# Editing an antibody Fv against a HigB family toxin

The target is a type II toxin-antitoxin system HigB family toxin from Duganella.

Target sequence: MRLVSLKVLKDFCSRRPDASGSVRQWAQRIDSITPGNFSELRSFFGSVDHISPFTVFNLGGNKFRLIATVHYASGAVFIRWMLTHAEYDKWTRRYLQGKIKK

Starting Fv, numbered sequentially along each chain: VH: EVQLVQSGAEVKKPGASVKVSCKASGYTFTSSLMYWVRQAPGQGLEWIGEIYPILGLDNFNEKFKSRATLTVDTSTSTAYLELSSLRSEDTAVYYCARKGPPDYWGQGTLVTVSS VL: DIQMTQSPSSLSASVGDRVTITCKASQNGRRFLAWFQQKPGKAPKGLIYSASYLASGVPSRFSGSGSGTDFTLTISSLQPEDFATYYCQQNYDDHITFGQGTKVEIK

All structures and binding outcomes here come from computed models of the complex, not from measurements.

## 1. Light-chain F32->H/Y53->V

Light-chain F32->H/Y53->V is predicted to weaken binding relative to the starting design, which remains the baseline. In CDR-L1, F32 lies against target R29, I33, F44 and F45. The more polar histidine hydrogen-bonds to the F44 backbone but loses I33 and F45. In CDR-L2, valine cannot replace the hydrogen bond from Y53 to target E40. Either loss could be responsible.

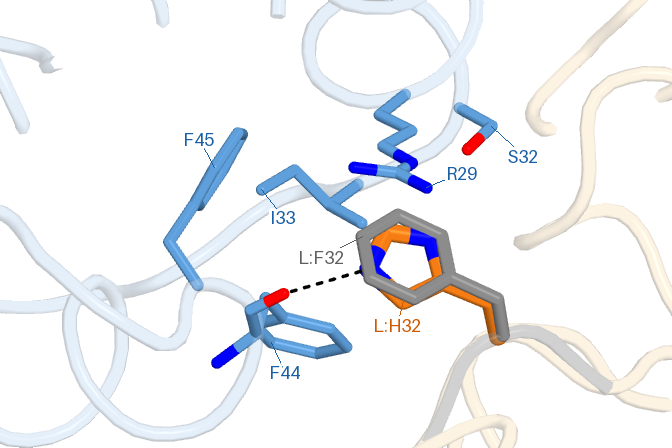
Light-chain F32->H near target R29, I33, F44 and F45, with the old side chain gray, the new one orange and target residues blue. In every panel, a dashed line is a polar contact in that particular model; some don't hold up in repeat predictions, and the text doesn't count them.

## 2. Heavy-chain L55->K/light-chain Y92->D

Heavy-chain L55->K/light-chain Y92->D is predicted to be severely damaging. L55 in CDR-H2 normally rests on target L9 and K10, while Y92 in CDR-L3 contacts target R29. The variant cannot be placed reliably, so its contacts are unknown. Lysine beside target K10 may be repelled, but losing the tyrosine ring could matter as much.

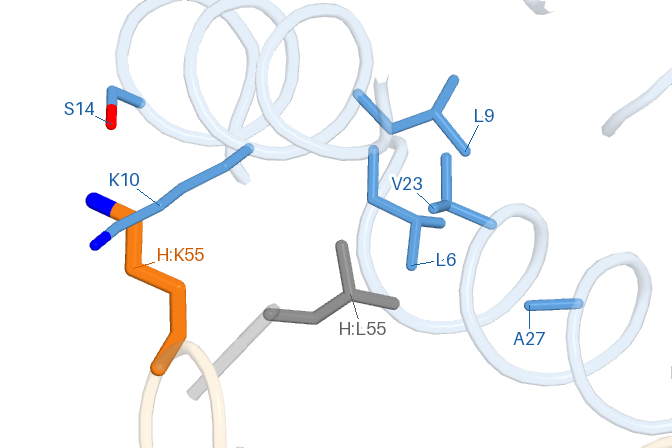
Heavy-chain L55->K, laid onto the earlier design's pose, near target L6, L9 and K10.

## 3. Light-chain D93->G

Light-chain D93->G is predicted to be advantageous and becomes the baseline. Both residues only graze target Q25, Q28 and R29, and heavy-chain K99 loses its contact with target Q28, so the contacts do not explain the gain. Glycine may let CDR-L3 bend more comfortably, or remove a charge that has no firm partner.

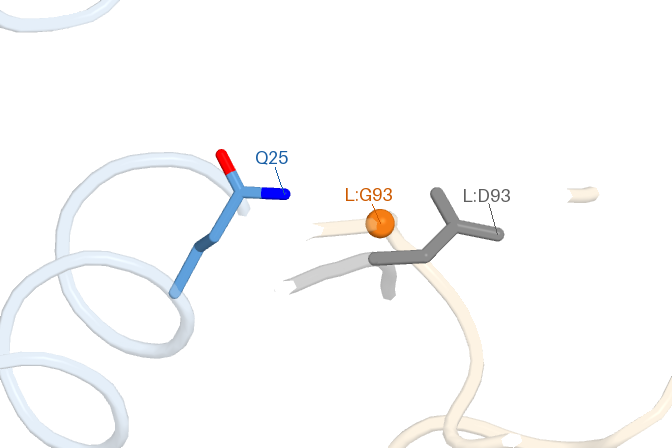
Light-chain D93->G beside target Q25.

## 4. Heavy-chain L55->T/light-chain N91->S

Predicted binding weakens with heavy-chain L55->T/light-chain N91->S. The shorter threonine gives up leucine's contacts with target L9 and K10. In CDR-L3, serine keeps the backbone hydrogen bond to target Q28 but trades the bond to target S32 for another to Q28. Both side chains lose reach, and their effects cannot be separated.

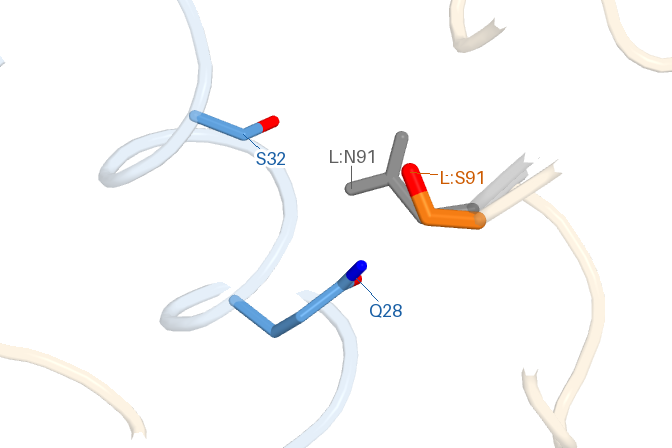
Light-chain N91->S with target Q28 and S32.

## 5. Light-chain F32->P/Y92->E

Light-chain F32->P/Y92->E is predicted to weaken binding greatly, and no dependable pose emerges. The edits remove both aromatic rings that lie against target R29, including the one that also covers target I33, F44 and F45. Proline may additionally distort CDR-L1.

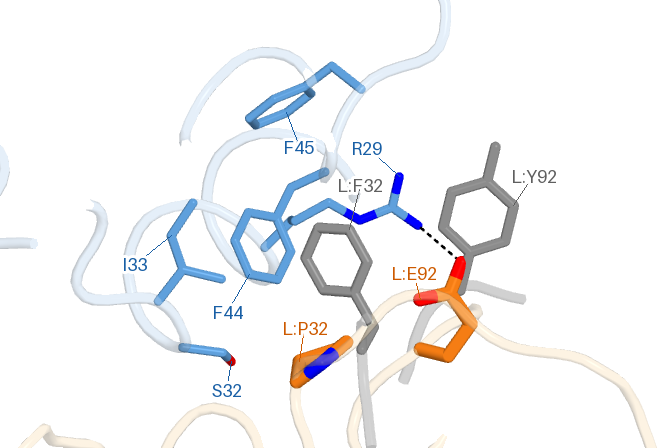
Light-chain F32->P/Y92->E near target R29, I33, F44 and F45.

## 6. Light-chain R31->L/D94->N

For light-chain R31->L/D94->N, the prediction is severe damage, with the binding geometry left uncertain. In the baseline, R31 in CDR-L1 forms a salt bridge with target E40, hydrogen-bonds to S43 and leans on F44. Leucine can supply neither polar interaction. Asparagine also removes the charge that pairs D94 with target R24.

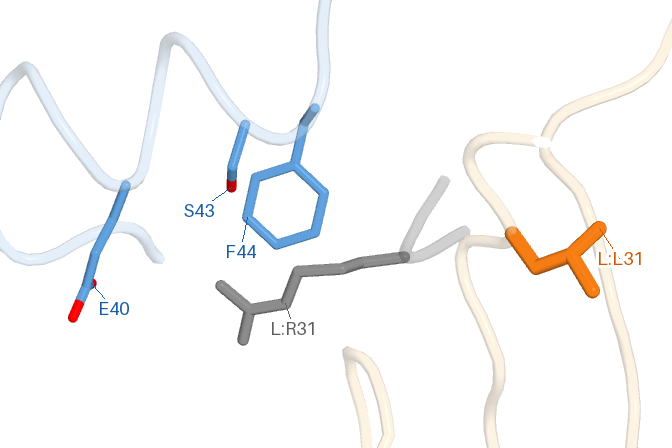
Light-chain R31->L near target E40, S43 and F44.

## 7. Heavy-chain S31->T/light-chain D94->N

Heavy-chain S31->T/light-chain D94->N is predicted to strengthen binding greatly and becomes the baseline. In CDR-H1, serine only brushes target D31, whereas threonine, with its extra methyl group, reaches target L6. N94 replaces the salt bridge to target R24 with a hydrogen bond, and heavy-chain K99 gains contact with target S32.

Neither edit can take the credit alone. Still, N94 fits a good design, which suggests that light-chain R31->L was the problem in variant 6.

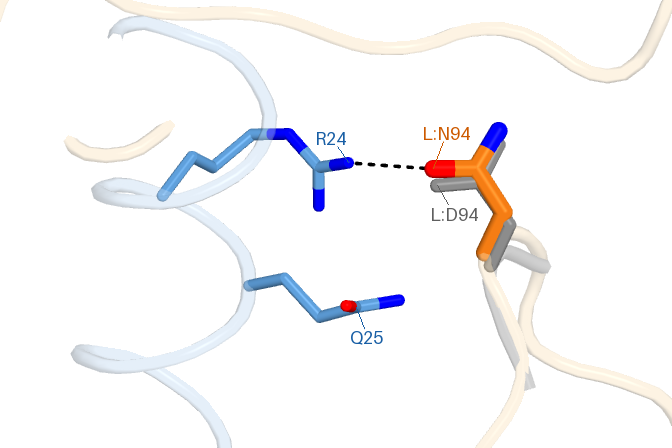
Light-chain D94->N with target R24 and Q25.

## 8. Heavy-chain E50->I/P101->I

Heavy-chain E50->I/P101->I is predicted to be highly damaging. In CDR-H2, I50 touches target Q28 but forfeits glutamate's salt bridge to target R24. In CDR-H3, I101 keeps proline's contact with target S32 and adds I33, while heavy-chain Y52 loses its hydrogen bond to target D31. The added nonpolar contact apparently cannot offset the lost polar bonds or a less rigid loop.

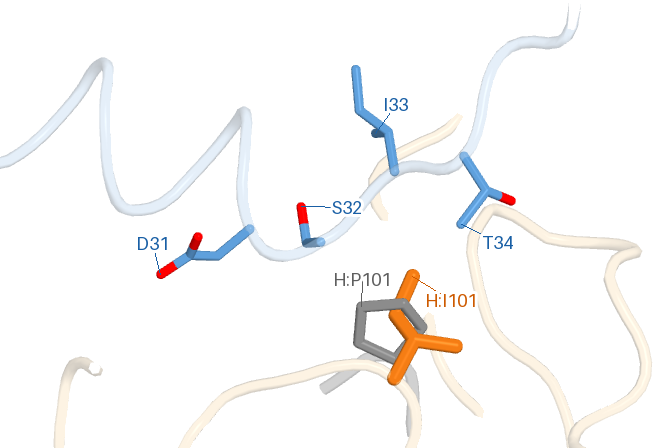
Heavy-chain P101->I near target D31, S32, I33 and T34.

## 9. Heavy-chain L57->Y/light-chain N94->K

A large loss of binding is predicted for heavy-chain L57->Y/light-chain N94->K. Tyrosine retains leucine's contacts with target S20 and R24 and adds G21, but neighbouring CDR-H2 contacts shift, and heavy-chain Y52 lets go of target D31. K94 loses the hydrogen bond to target R24 and brings a like charge near it. Either the bulk or the charge could be at fault.

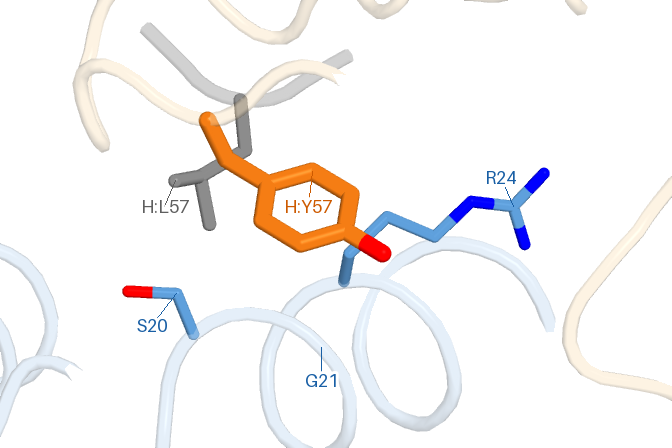
Heavy-chain L57->Y against target S20, G21 and R24.

## 10. Light-chain N94->E

Light-chain N94->E alone is predicted to weaken binding sharply. Glutamate looks like a natural partner for target R24, yet it scarcely reaches R24 or Q25, and asparagine's hydrogen bond disappears. Since the shorter aspartate and asparagine both engage R24, side-chain length and placement seem more important here than opposite charge.

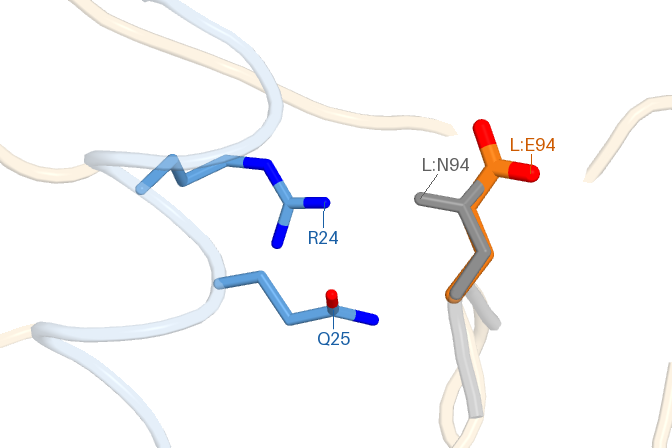
Light-chain N94->E near target R24 and Q25.

## 11. Heavy-chain E50->R/light-chain R31->L

Heavy-chain E50->R/light-chain R31->L is predicted to be very damaging, and the model settles on no trustworthy arrangement. The edits remove the partners for two salt bridges, one to target R24 and one to target E40. Arginine at heavy-chain position 50 may also repel R24.

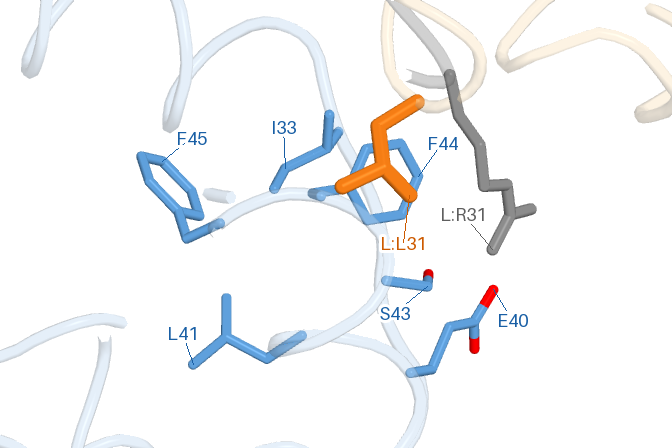
Light-chain R31->L, laid onto the earlier design's pose, near target E40, S43 and F44.

## 12. Heavy-chain K99->H/P101->D

With heavy-chain K99->H/P101->D, binding is predicted to weaken substantially. Both original CDR-H3 residues touch target S32. Histidine only skims target D31, and aspartate finds no lasting partner. Hydrogen bonds from heavy-chain Y52 to target D31 and from light-chain Y53 to target E40 also vanish, suggesting a disturbance beyond the edited loop.

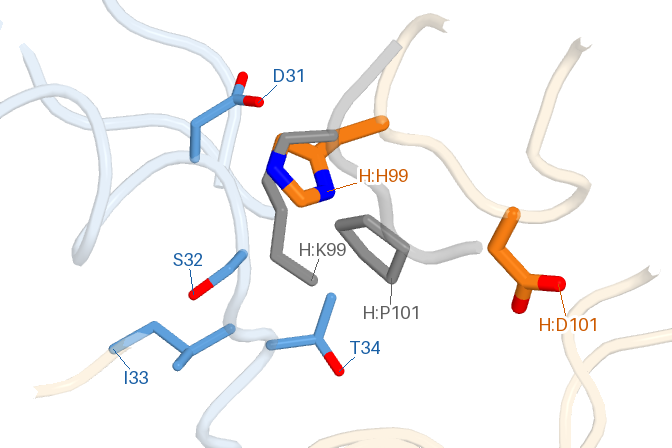
Heavy-chain K99->H/P101->D near target D31, S32, I33 and T34.

## 13. Light-chain S50->Q

Light-chain S50->Q is predicted to be strongly damaging. Serine in CDR-L2 touches only target F44, whereas glutamine also reaches I33 and hydrogen-bonds to the side chain and backbone of T34. Meanwhile, heavy-chain K99 loses target S32, and light-chain R31 loses its packing against target S43. The longer side chain may win its contacts by displacing others.

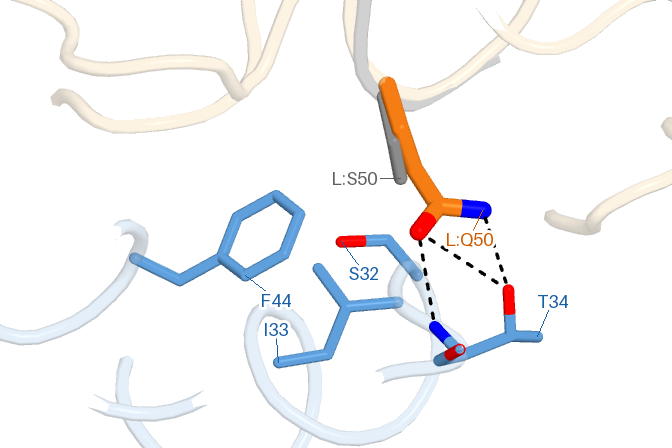
Light-chain S50->Q with target I33, T34 and F44.

## 14. Heavy-chain L33->F/light-chain Y53->K

Heavy-chain L33->F/light-chain Y53->K is predicted to strengthen binding and becomes the baseline. In CDR-H1, leucine touches only target Q28, while phenylalanine spreads across R24, A27 and Q28 on one helix face. K53 replaces tyrosine's hydrogen bond to target E40 with a salt bridge and also hydrogen-bonds to target T34.

Elsewhere, heavy-chain E50 gains a hydrogen bond to target Q28, and heavy-chain Y52 exchanges target D31 for L6. Both edits plausibly help, though neither is tested alone.

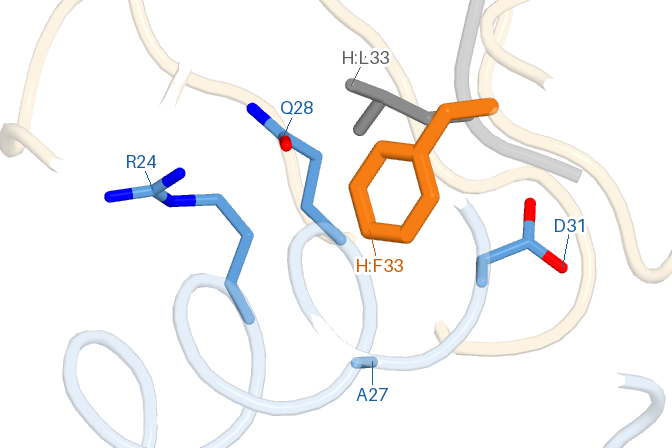
Heavy-chain L33->F against target R24, A27 and Q28.

## 15. Heavy-chain L57->S/light-chain Y92->E

Heavy-chain L57->S/light-chain Y92->E is predicted to weaken binding considerably. Serine keeps contact with target R24 but loses S20. E92 retains the backbone hydrogen bond to target R29 and replaces ring packing with a salt bridge, which does not rescue the pair. All three variants with an acid at light-chain position 92 fare badly, although each carries a second edit.

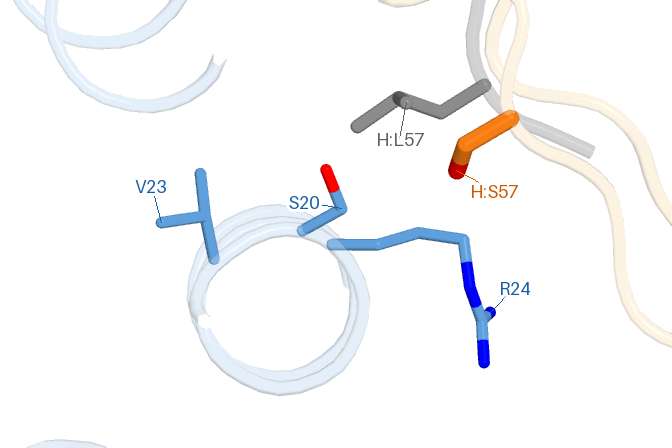
Heavy-chain L57->S near target S20, V23 and R24.

## 16. Light-chain N91->D

Light-chain N91->D is predicted to be damaging. Asparagine hydrogen-bonds to target Q28 and S32, whereas aspartate makes only a backbone bond to Q28. Heavy-chain E50 also loses its bond to Q28. The two side chains have nearly the same shape, so the lost hydrogen-bond donor or the added charge is the likely cause.

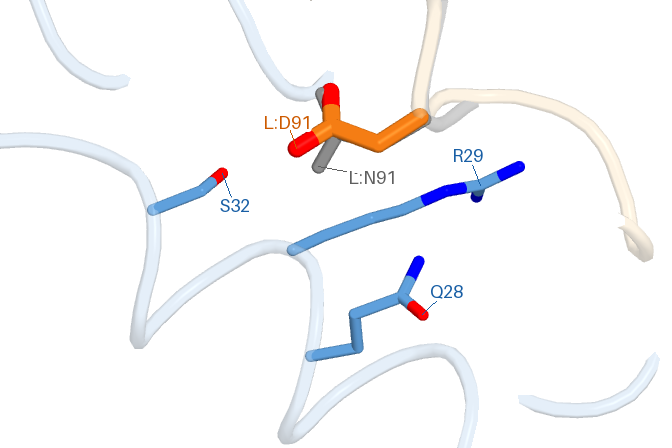
Light-chain N91->D near target Q28, R29 and S32.

## 17. Light-chain S50->W

Severe weakening is predicted for light-chain S50->W. Tryptophan keeps serine's contact with target F44, extends over S32, I33 and T34, and hydrogen-bonds to the S32 backbone. However, heavy-chain E50, Y52 and P101 lose contacts with target Q28, L6 and T34, respectively. As with glutamine, extra bulk here seems to unsettle the wider interface.

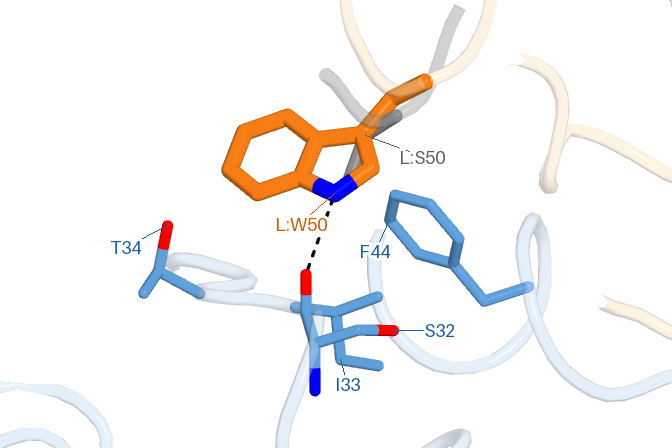
Light-chain S50->W against target S32, I33, T34 and F44.

## What the predictions favor

The best design is variant 14, which carries heavy-chain S31->T/L33->F and light-chain Y53->K/D93->G/D94->N. Its interface is modelled with confidence, and it is predicted to bind much more strongly than the starting design.

Final sequence: VH: EVQLVQSGAEVKKPGASVKVSCKASGYTFTTSFMYWVRQAPGQGLEWIGEIYPILGLDNFNEKFKSRATLTVDTSTSTAYLELSSLRSEDTAVYYCARKGPPDYWGQGTLVTVSS VL: DIQMTQSPSSLSASVGDRVTITCKASQNGRRFLAWFQQKPGKAPKGLIYSASKLASGVPSRFSGSGSGTDFTLTISSLQPEDFATYYCQQNYGNHITFGQGTKVEIK

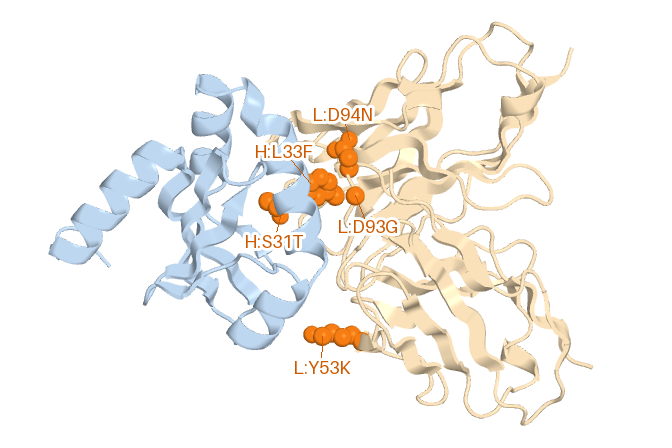
The whole final complex, with the target pale blue, the binder pale orange and side chains that differ from the start shown as orange spheres.

Along the target helix bearing R24, Q28 and S32, the predictions favor well-placed polar partners: an acid at heavy-chain position 50 and neutral amides at light-chain 91 and 94. Beside these, heavy-chain F33, L57 and P101 provide nonpolar packing, while heavy-chain T31, Y52, I54 and L55 cover target L6 and K10. Light-chain position 93 does better as glycine than as aspartate.

Around target R29, I33, F44 and F45, the favored design keeps aromatic rings at light-chain 32 and 92. Target E40 is met by the positive charges of light-chain R31 and K53, and light-chain R30 hydrogen-bonds to the target backbone from R42 to F44. Many of these preferences rest on paired edits or on modelled contacts alone.

The single edits give the clearest warnings. The predictions favor keeping light-chain position 50 small and avoiding aspartate at light-chain 91 and glutamate at 94. Extra contacts or a promising opposite charge appear to offer little when they cost interactions the binder already makes.